# Case Study: A Two-Helix Minibinder for a MarR-Type Domain from Gemmatimonas

The target is an HTH marR-type domain-containing protein from Gemmatimonas; the sequence shown may be one domain of it.

Target sequence: MRASQHPAVVEFLDRFSAMMEPEGLPRPAGRMLGLFFVDGGPFTAEELSERLQISRSNVSTTVRLLESLGVVHRTRMPGERTDRFRLHDDPFVPMLQASVMRANRMRTLVRECRSALPASLKPAAQRLRPLEQFFGHAAEWLAGMAGAWPGGRRPRG

Starting binder: MSREERFRKEVKFLRAALRYLYKEGLNNTELFDDAEETADEMLEELAGDPNAEELIREIEDLKEEIREVRRALQ

In silico complex, binder last:
């Protein structure tokens, strides 16, 4: 029996994807991510399409999304016609690093607004300072977590 | 499931993926290229279908959103 067919895994994929959706992760991507955490691969796109019951085009877009997050990567072995996809050996550090980037983008947005305000809007610029500081501290904290994550900085072979 | 249902689900998924990339600050040019190619393929399949005008408009709007997100993440 494949792990993805076990009732507990079926329920996990459904609920995990539903819990991730408010974070903005589309349901097919959440289901695929959950599958990779349960069974790290490697999978072909056809196997992913069959296991997740989604089109090959949808698989292609979904794996690229997960590759962007740094949690999945593709390989092609000599003599094979198709790519294989597998869970990254250390998926959690890239996930934290993506959060650092988002916090820094928010910090930059706030700073740009503050820098553009004229002297007549000094109270507004001052009100935005704690928000800029919040995103700066968040970025530093998340980067510290990424650097300290157990086993995250080193392949375990 | 009908072709229109499949295409509307694909459009909805691609919009969600684009918005996620934007929110996370993840610049993935290959995903943007693939999304635009998928949109073009759907438009080619719908060409000449008199009942597909609204769906065609939705796909064209998706293509504009791809360009907007790509630009914003540069």
């Amino acid at each position: 029996m494949r792990a993805s067919q076990h009732p507990a895994v079926v329920e996990f994929l459904d609920r995990f994807s539903a819990m991730m959706e408010p974070e903005g992760l589309p349901r097919p991507a959440g289901r695929m991510l959950g599958l990779f955490f349960v069974d790290g691969g490697p999978f072909t796109a056809e196997e992913l399409s069959e296991r997740l019951q989604i089109s090959r085009s949808n698989v292609s877009t979904t794996v690229r999304l997960l590759e962007s997050l740094g949690v999945v990567h593709r390989t092609r072995m000599p003599g094979e016609r198709t790519d294989r996809f597998r869970l990254h050996d250390d998926p959690f550090v890239p996930m934290l690093q993506a959060s650092v980037m988002r916090a820094n983008r928010m910090r930059t947005l706030v700073r740009e607004c503050r820098s553009a305000l004229p002297a007549s809007l000094k109270p507004a610029a001052q009100r935005l300072r704690p928000l800029e500081q919040f995103f700066g501290h968040a970025a530093e904290w998340l980067a510290g977590m990424a650097g300290a994550w157990p086993g995250g900085r080193r392949p375990r072979g | 499931m009908s072709r229109e249902e499949r295409f509307r689900k694909e459009v909805k998924f691609l919009r969600a993926a684009l918005r996620y990339l934007y929110k996370e600050g993840l610049n993935n040019t290959e995903l943007f290229d693939d999304a635009e190619e998928t949109a073009d393929e759907m438009l080619e399949e719908l060409a000449g279908d008199p009942n597909a005008e609204e769906l065609i408009r939705e796909i064209e709007d998706l293509k504009e959103e791809i360009r907007e997100v790509r630009r914003a993440l540069q």

No laboratory measurement of affinity supports anything said here about binding; the structures and the outcomes alike were computed.

## 1. F13L and L31Q

The first mutant changed two hydrophobic residues of the binder. F13, on helix 1, packed against the target's P26, P28, N58 and T61; L31, on helix 2, lay against R64 and L65. With both substitutions, predicted binding was about level with the starting design, which remained the running best. L13 kept all four of the phenylalanine's contacts. Q31 hydrogen-bonded to S68 and to the backbone of T61 but lost L65, and the binder's N28 lost its hydrogen bond to the backbone of R64. Gains and losses may simply have offset each other.

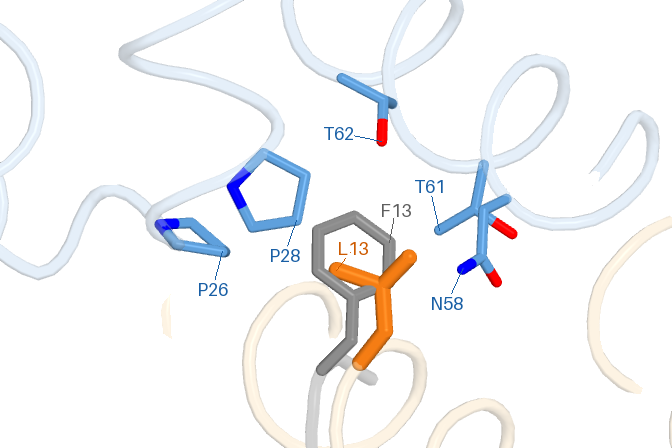
Close-up of F13L near target residues P26, P28, N58 and T61, with the old side chain in gray, the new one in orange and the target in blue. These views use one predicted model apiece and draw its polar contacts as dashes; some don't hold up in repeat predictions, and the text doesn't count them.

## 2. E10M and D34E

In the starting design, E10 on helix 1 only grazed the target's S55, S57 and N58, whereas D34 on helix 2 packed on R64 and formed a salt bridge with it. The mutant carrying E10M and D34E ranked far worse and was dropped. The model could not place it reliably on the target, so there were no new contacts to compare. Methionine cannot offer polar neighbors the charge or hydrogen bonding of glutamate, which may have hurt. D34E kept the charge on a longer side chain, and its share of the loss is unknown.

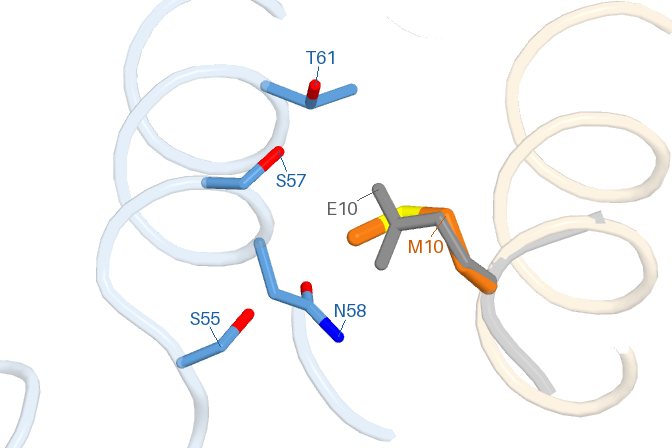
Close-up of E10M, laid onto the earlier design's pose, near target residues S55, S57 and N58.

## 3. E10H and E30Q

This mutant returned to E10, with its slight contacts, and paired it with E30 on helix 2, which packed on the target's R64 and formed a salt bridge with it. E10H and E30Q together were predicted to weaken binding, and neither was kept. H10 in fact gained contacts, packing on S57 and N58 and hydrogen-bonding to both. Q30 still packed on R64, but the salt bridge was gone. A neutral amide cannot replace a negative charge beside an arginine, a plausible cost here, though the pair was never split.

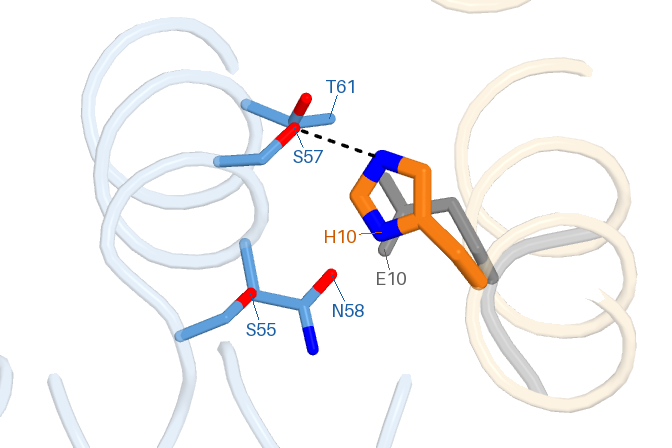
Close-up of E10H near target residues S55, S57 and N58.

## 4. G25E and T38Q

G25, in the loop between the binder's helices, lay loosely near the target's M101 and R105. T38, on helix 2, made slight contact with S57. Replacing them with glutamate and glutamine gave a mutant that ranked better than the starting design, and it became the running best. E25 packed on R105, while Q38 packed on S57 and hydrogen-bonded to S57 and T61. The binder's E24, already paired with R102, gained a salt bridge with R105. Added negative charge near two arginines probably helped, as might the glutamine's polar contacts; the two effects cannot be separated.

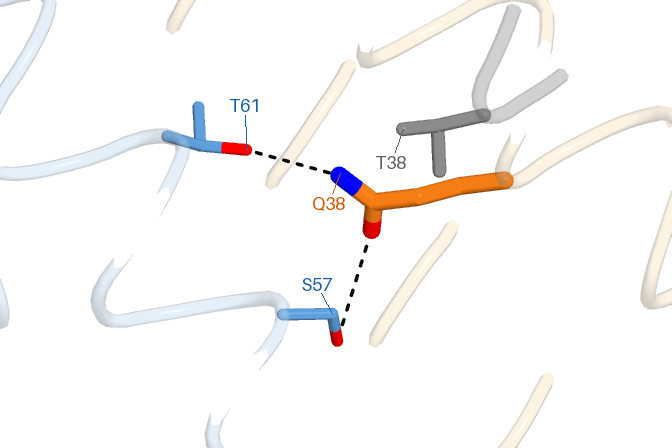
Close-up of T38Q near target residues S57 and T61.

## 5. L14K and E24V

Both substitutions fell on helix 1. L14 packed on the target's T61, and E24 now held salt bridges with R102 and R105. The L14K and E24V mutant was predicted to bind worse, so the running best stood. K14 hydrogen-bonded to S57 but no longer packed on T61, and V24 made only a glancing contact with R102. Elsewhere, E10 gained a hydrogen bond to S55 and Q38 lost its bond to T61. The likeliest cost was at position 24, where uncharged valine cannot form a salt bridge with either arginine.

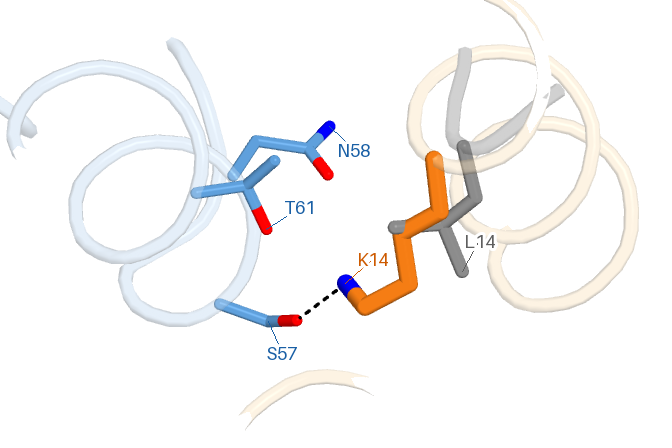
Close-up of L14K near target residues S57, N58 and T61.

## 6. K23H and N28Q

The side chain of the binder's K23, near the end of helix 1, hydrogen-bonded to the backbone of the target's E23. In the loop, N28 hydrogen-bonded to S68 and to the backbone of R64. With K23H and N28Q in place, the mutant ranked lower than the running best and was set aside. H23 merely brushed R105, and Q28 kept its bond to R64 but lost the one to S68. Two polar contacts had gone, which may account for the drop.

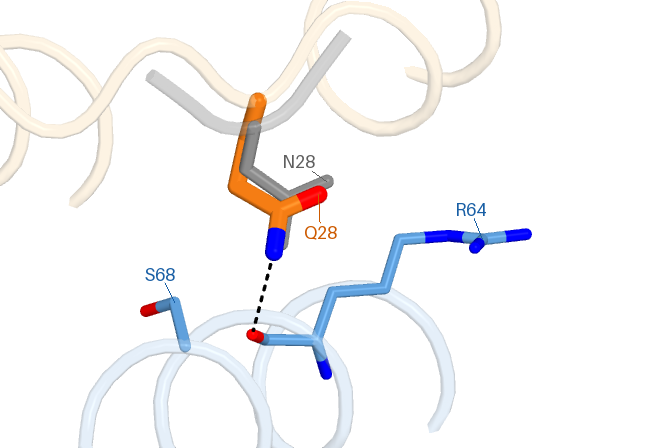
Close-up of N28Q near target residues R64 and S68.

## 7. K9E and F13Y

K9, on helix 1, had no steady contact with the target. F13 still packed on P26, P28, N58 and T61. The mutant with K9E and F13Y was predicted to strengthen binding, and both substitutions were carried forward. Y13 kept all of the phenylalanine's packing and added a hydrogen bond to T62, so an aromatic ring with a hydroxyl seems to suit this mixed surface. E9 still touched nothing, and the contacts do not show whether it contributed. The gain came even though the binder's E30 lost its packing and salt bridge with R64.

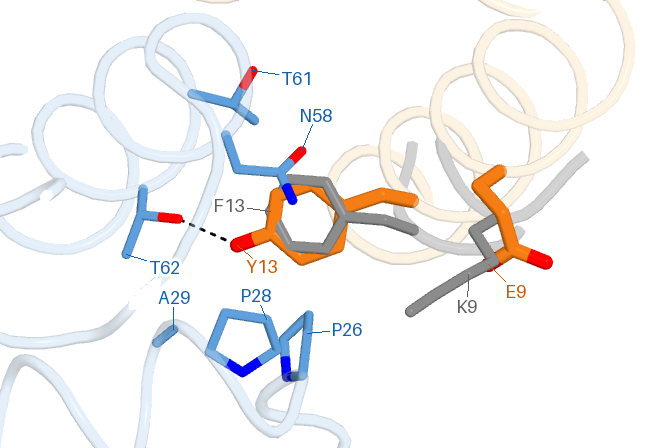
Close-up of F13Y and K9E, with target residues P26, P28, N58, T61 and T62.

## 8. Y20H and N28D

Y20, on helix 1, packed on the target's G24, L25, L65 and L69. N28 in the loop made its hydrogen bonds to S68 and the backbone of R64. Changing them to histidine and aspartate made predicted binding far weaker, and the running best was unchanged. No trustworthy placement emerged, so the new contacts are unknown. Histidine's smaller, more polar ring may have suited the leucines poorly, but N28D could also have been responsible.

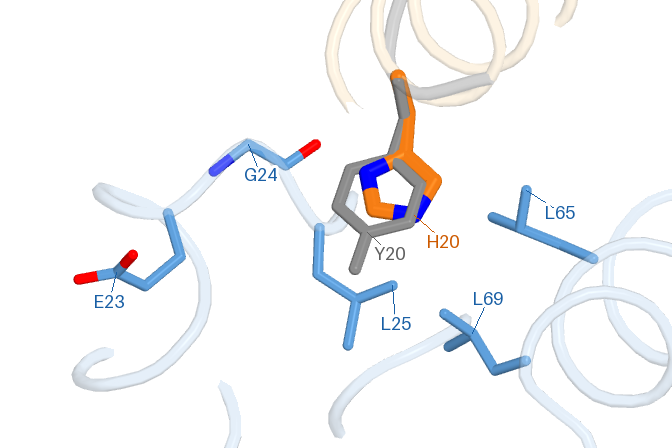
Close-up of Y20H, laid onto the earlier design's pose, near target residues G24, L25, L65 and L69.

## 9. K23M and L31M

K23's side chain bonded to the backbone of the target's E23, while its own backbone hydrogen-bonded to R105. L31 packed on R64 and L65. Together, K23M and L31M ranked worse than the running best and were not kept. M23 retained only the backbone bond to R105; M31 touched the same two residues as the leucine had. E10 gained a hydrogen bond to S57, and E30 a salt bridge with R64, yet neither rescued the mutant. Methionine's inability to replace lysine's side-chain hydrogen bond is the plainest explanation.

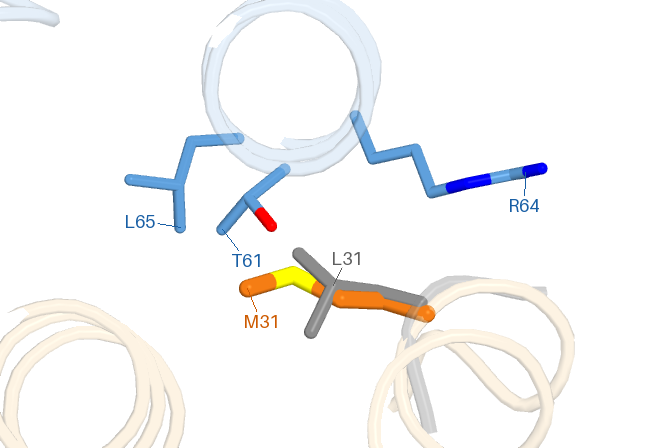
Close-up of L31M near target residues R64 and L65.

## 10. A17G and L26P

A17, in the middle of helix 1, sat lightly against the target's P26, T61 and L65, while L26 in the loop packed on S68 and L69. The A17G and L26P mutant was predicted to bind far worse, leaving the running best in place. The modelled complex was too uncertain to yield contacts. Glycine loosens helices and proline restricts the backbone, so the binder's own shape may have suffered, though neither change was tested alone.

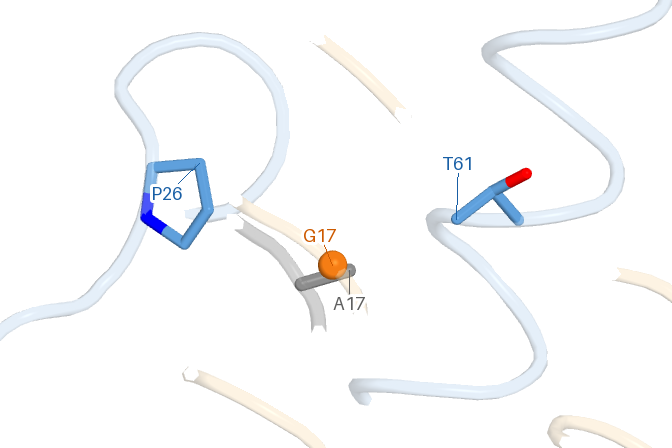
Close-up of A17G, laid onto the earlier design's pose, near target residues P26 and T61.

## 11. Y20R and E30V

Y20 was changed again, this time to arginine, alongside E30V. The tyrosine packed on G24, L25, L65 and L69; E30 now sat near the target's E67, a residue of like charge. The mutant ranked far lower, and the running best held. Again, no dependable interface was predicted. Removing the acid near E67 did not save the pair, and a charged, non-aromatic side chain was probably a poor match for the leucines around position 20.

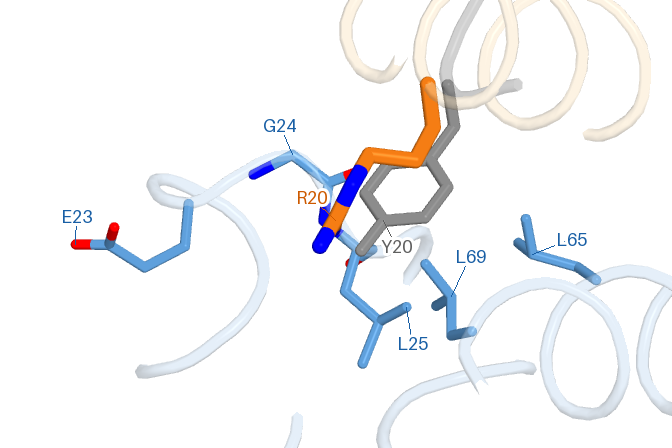
Close-up of Y20R near target residues G24, L25, L65 and L69.

## 12. K23I and L31M

This mutant repeated L31M but put isoleucine at position 23, where lysine bonded through its side chain to the backbone of the target's E23 and through its own backbone to R105. Predicted binding was far weaker, and nothing was carried forward. I23 kept only the backbone bond, and M31 still packed on R64 and L65. Losing lysine's polar contact again offers a partial reason. Since the partner was the same as in the K23M mutant, isoleucine appears the poorer choice of the two, but the contacts do not show why.

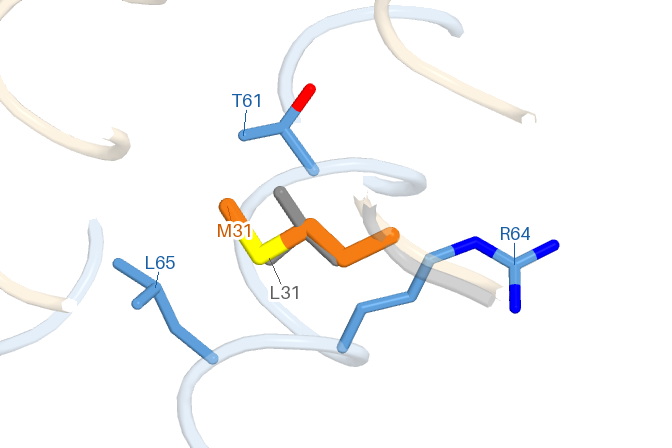
Close-up of L31M, from the mutant that also carried K23I, near target residues R64 and L65.

## 13. L26F and N28V

Both substitutions were in the loop. L26 packed on the target's S68 and L69, and N28 hydrogen-bonded to S68 and to the backbone of R64. With phenylalanine and valine there, the mutant was predicted to bind far worse and was discarded. The prediction did not settle on a reliable arrangement. Valine's side chain cannot form hydrogen bonds, a likely handicap at position 28; the effect of the bulkier F26 remains unresolved.

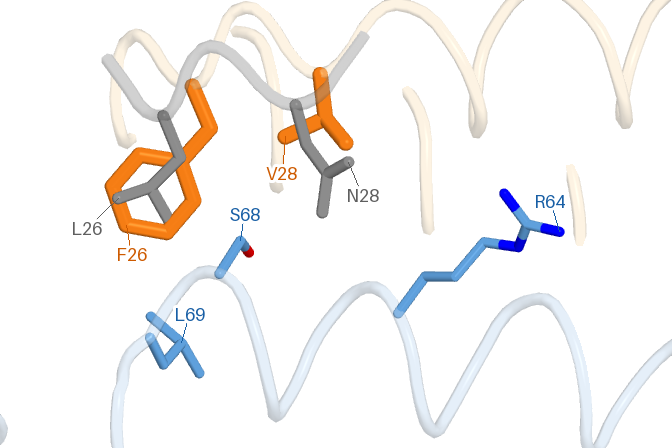
Close-up of L26F and N28V near target residues R64, S68 and L69.

## 14. Y22L and E30D

Y22, on helix 1, made no steady contact with the target, and E30 on helix 2 still lay near the like-charged E67. The mutant with Y22L and E30D ranked higher, and both substitutions entered the running best. L22 also touched nothing. D30 made slight contact with R64, and the unfavorable closeness to E67 was no longer seen. The shorter acid may have eased that repulsion, but Y22L could have contributed in a way the contacts do not reveal.

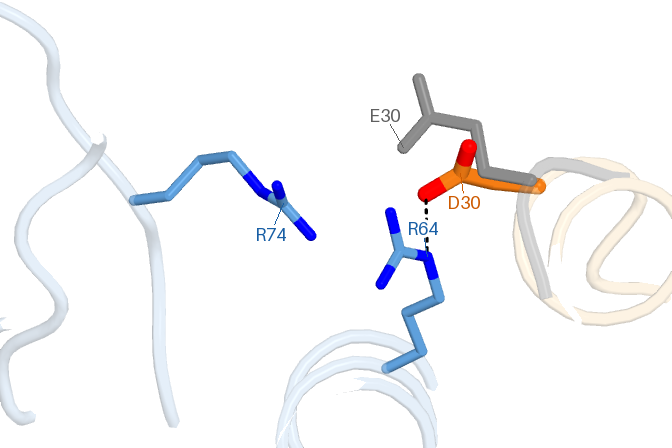
Close-up of E30D near target residue R64.

## 15. K23A and E24N

These neighbors on helix 1 both faced the target: K23's side chain bonded to the backbone of the target's E23, and E24 packed on R102 while forming salt bridges with R102 and R105. K23A and E24N were together predicted to weaken binding greatly, so the running best stayed as it was. A23 made only a faint contact with R105, and N24 only a faint one with R102. Asparagine has no charge with which to hold the arginines, and alanine cannot replace lysine's hydrogen bond; either loss could matter.

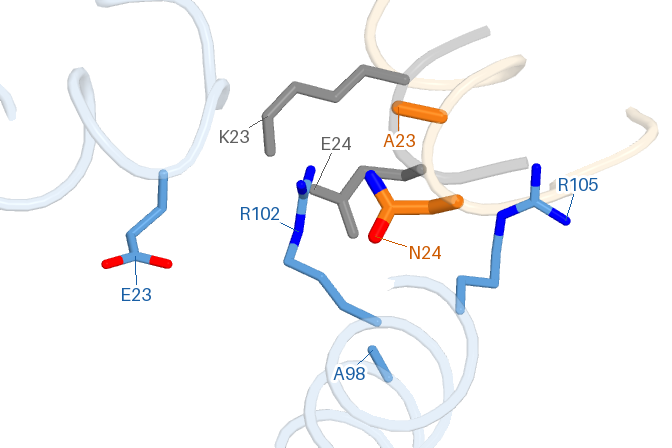
Close-up of E24N and K23A near target residues E23, R102 and R105.

## 16. A17V and L31V

A17 packed on the target's L65, and L31 on R64 and L65. Valine at both positions gave a mutant that ranked worse, and it was not adopted. V17 packed on T61 instead of L65, and V31 kept only R64. The binder's Y20 picked up L65, and D34 gained a hydrogen bond to T61, but these did not make up the difference. The shared loss of contact with L65 is a reasonable suspect.

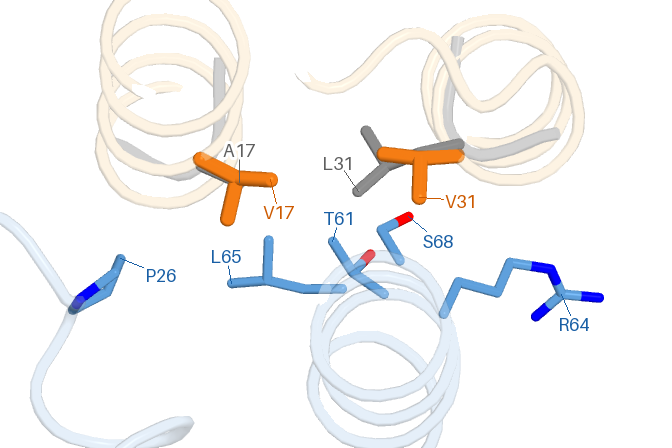
Close-up of L31V and A17V near target residues T61, R64 and L65.

## The Final Design

The overall best was the mutant that added Y22L and E30D, which also carried G25E, T38Q, K9E and F13Y. It ranked far better than the starting design, with a confidently modelled interface.

Final binder: MSREERFREEVKYLRAALRYLLKEELNNTDLFDDAEEQADEMLEELAGDPNAEELIREIEDLKEEIREVRRALQ

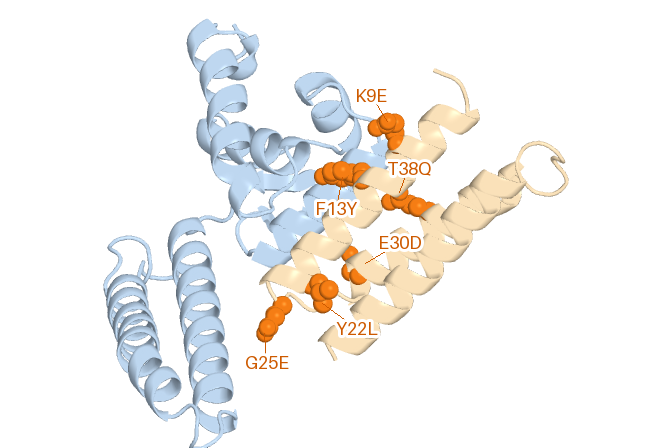
The whole final complex, with the target in pale blue, the binder in pale orange and the side chains that differ from the start as orange spheres.

## What This Target Wants from a Binder

The predictions favored a hydrophobic stripe along helix 1, flanked by well-placed polar and charged groups. Position 13 suited an aromatic ring against P26, P28, N58 and T61, preferably tyrosine, which also reached T62. Position 20 called for tyrosine beside G24, L25 and L69; histidine and arginine both appeared in much weaker mutants. Small alanine at 17 and leucine at 14, 21 and 26 completed the packing, though position 21 was never varied.

Near the end of helix 1, lysine at 23 was best kept for its bond to the backbone of E23: histidine, methionine, isoleucine and alanine all appeared in losing pairs. Position 24 needed a negative charge for R102 and R105, and glutamate at 25 may have reinforced it. In the loop, asparagine at 28 bonded to S68 and the backbone of R64; glutamine, aspartate and valine all came in weaker mutants.

On helix 2, leucine at 31 served R64 and L65 well, although glutamine was roughly neutral in its one pairing. Aspartate at 34 paired with R64, and glutamine at 38 suited S57 and T61. At position 30, a short acid looked preferable, given nearby E67.

The predictions advised against removing charge beside the arginines, placing polar or charged side chains among the leucines, and putting glycine or proline where the binder's shape may depend on the original residue. Because every mutant combined two substitutions, most of these lessons remain probable rather than proven, even within the model.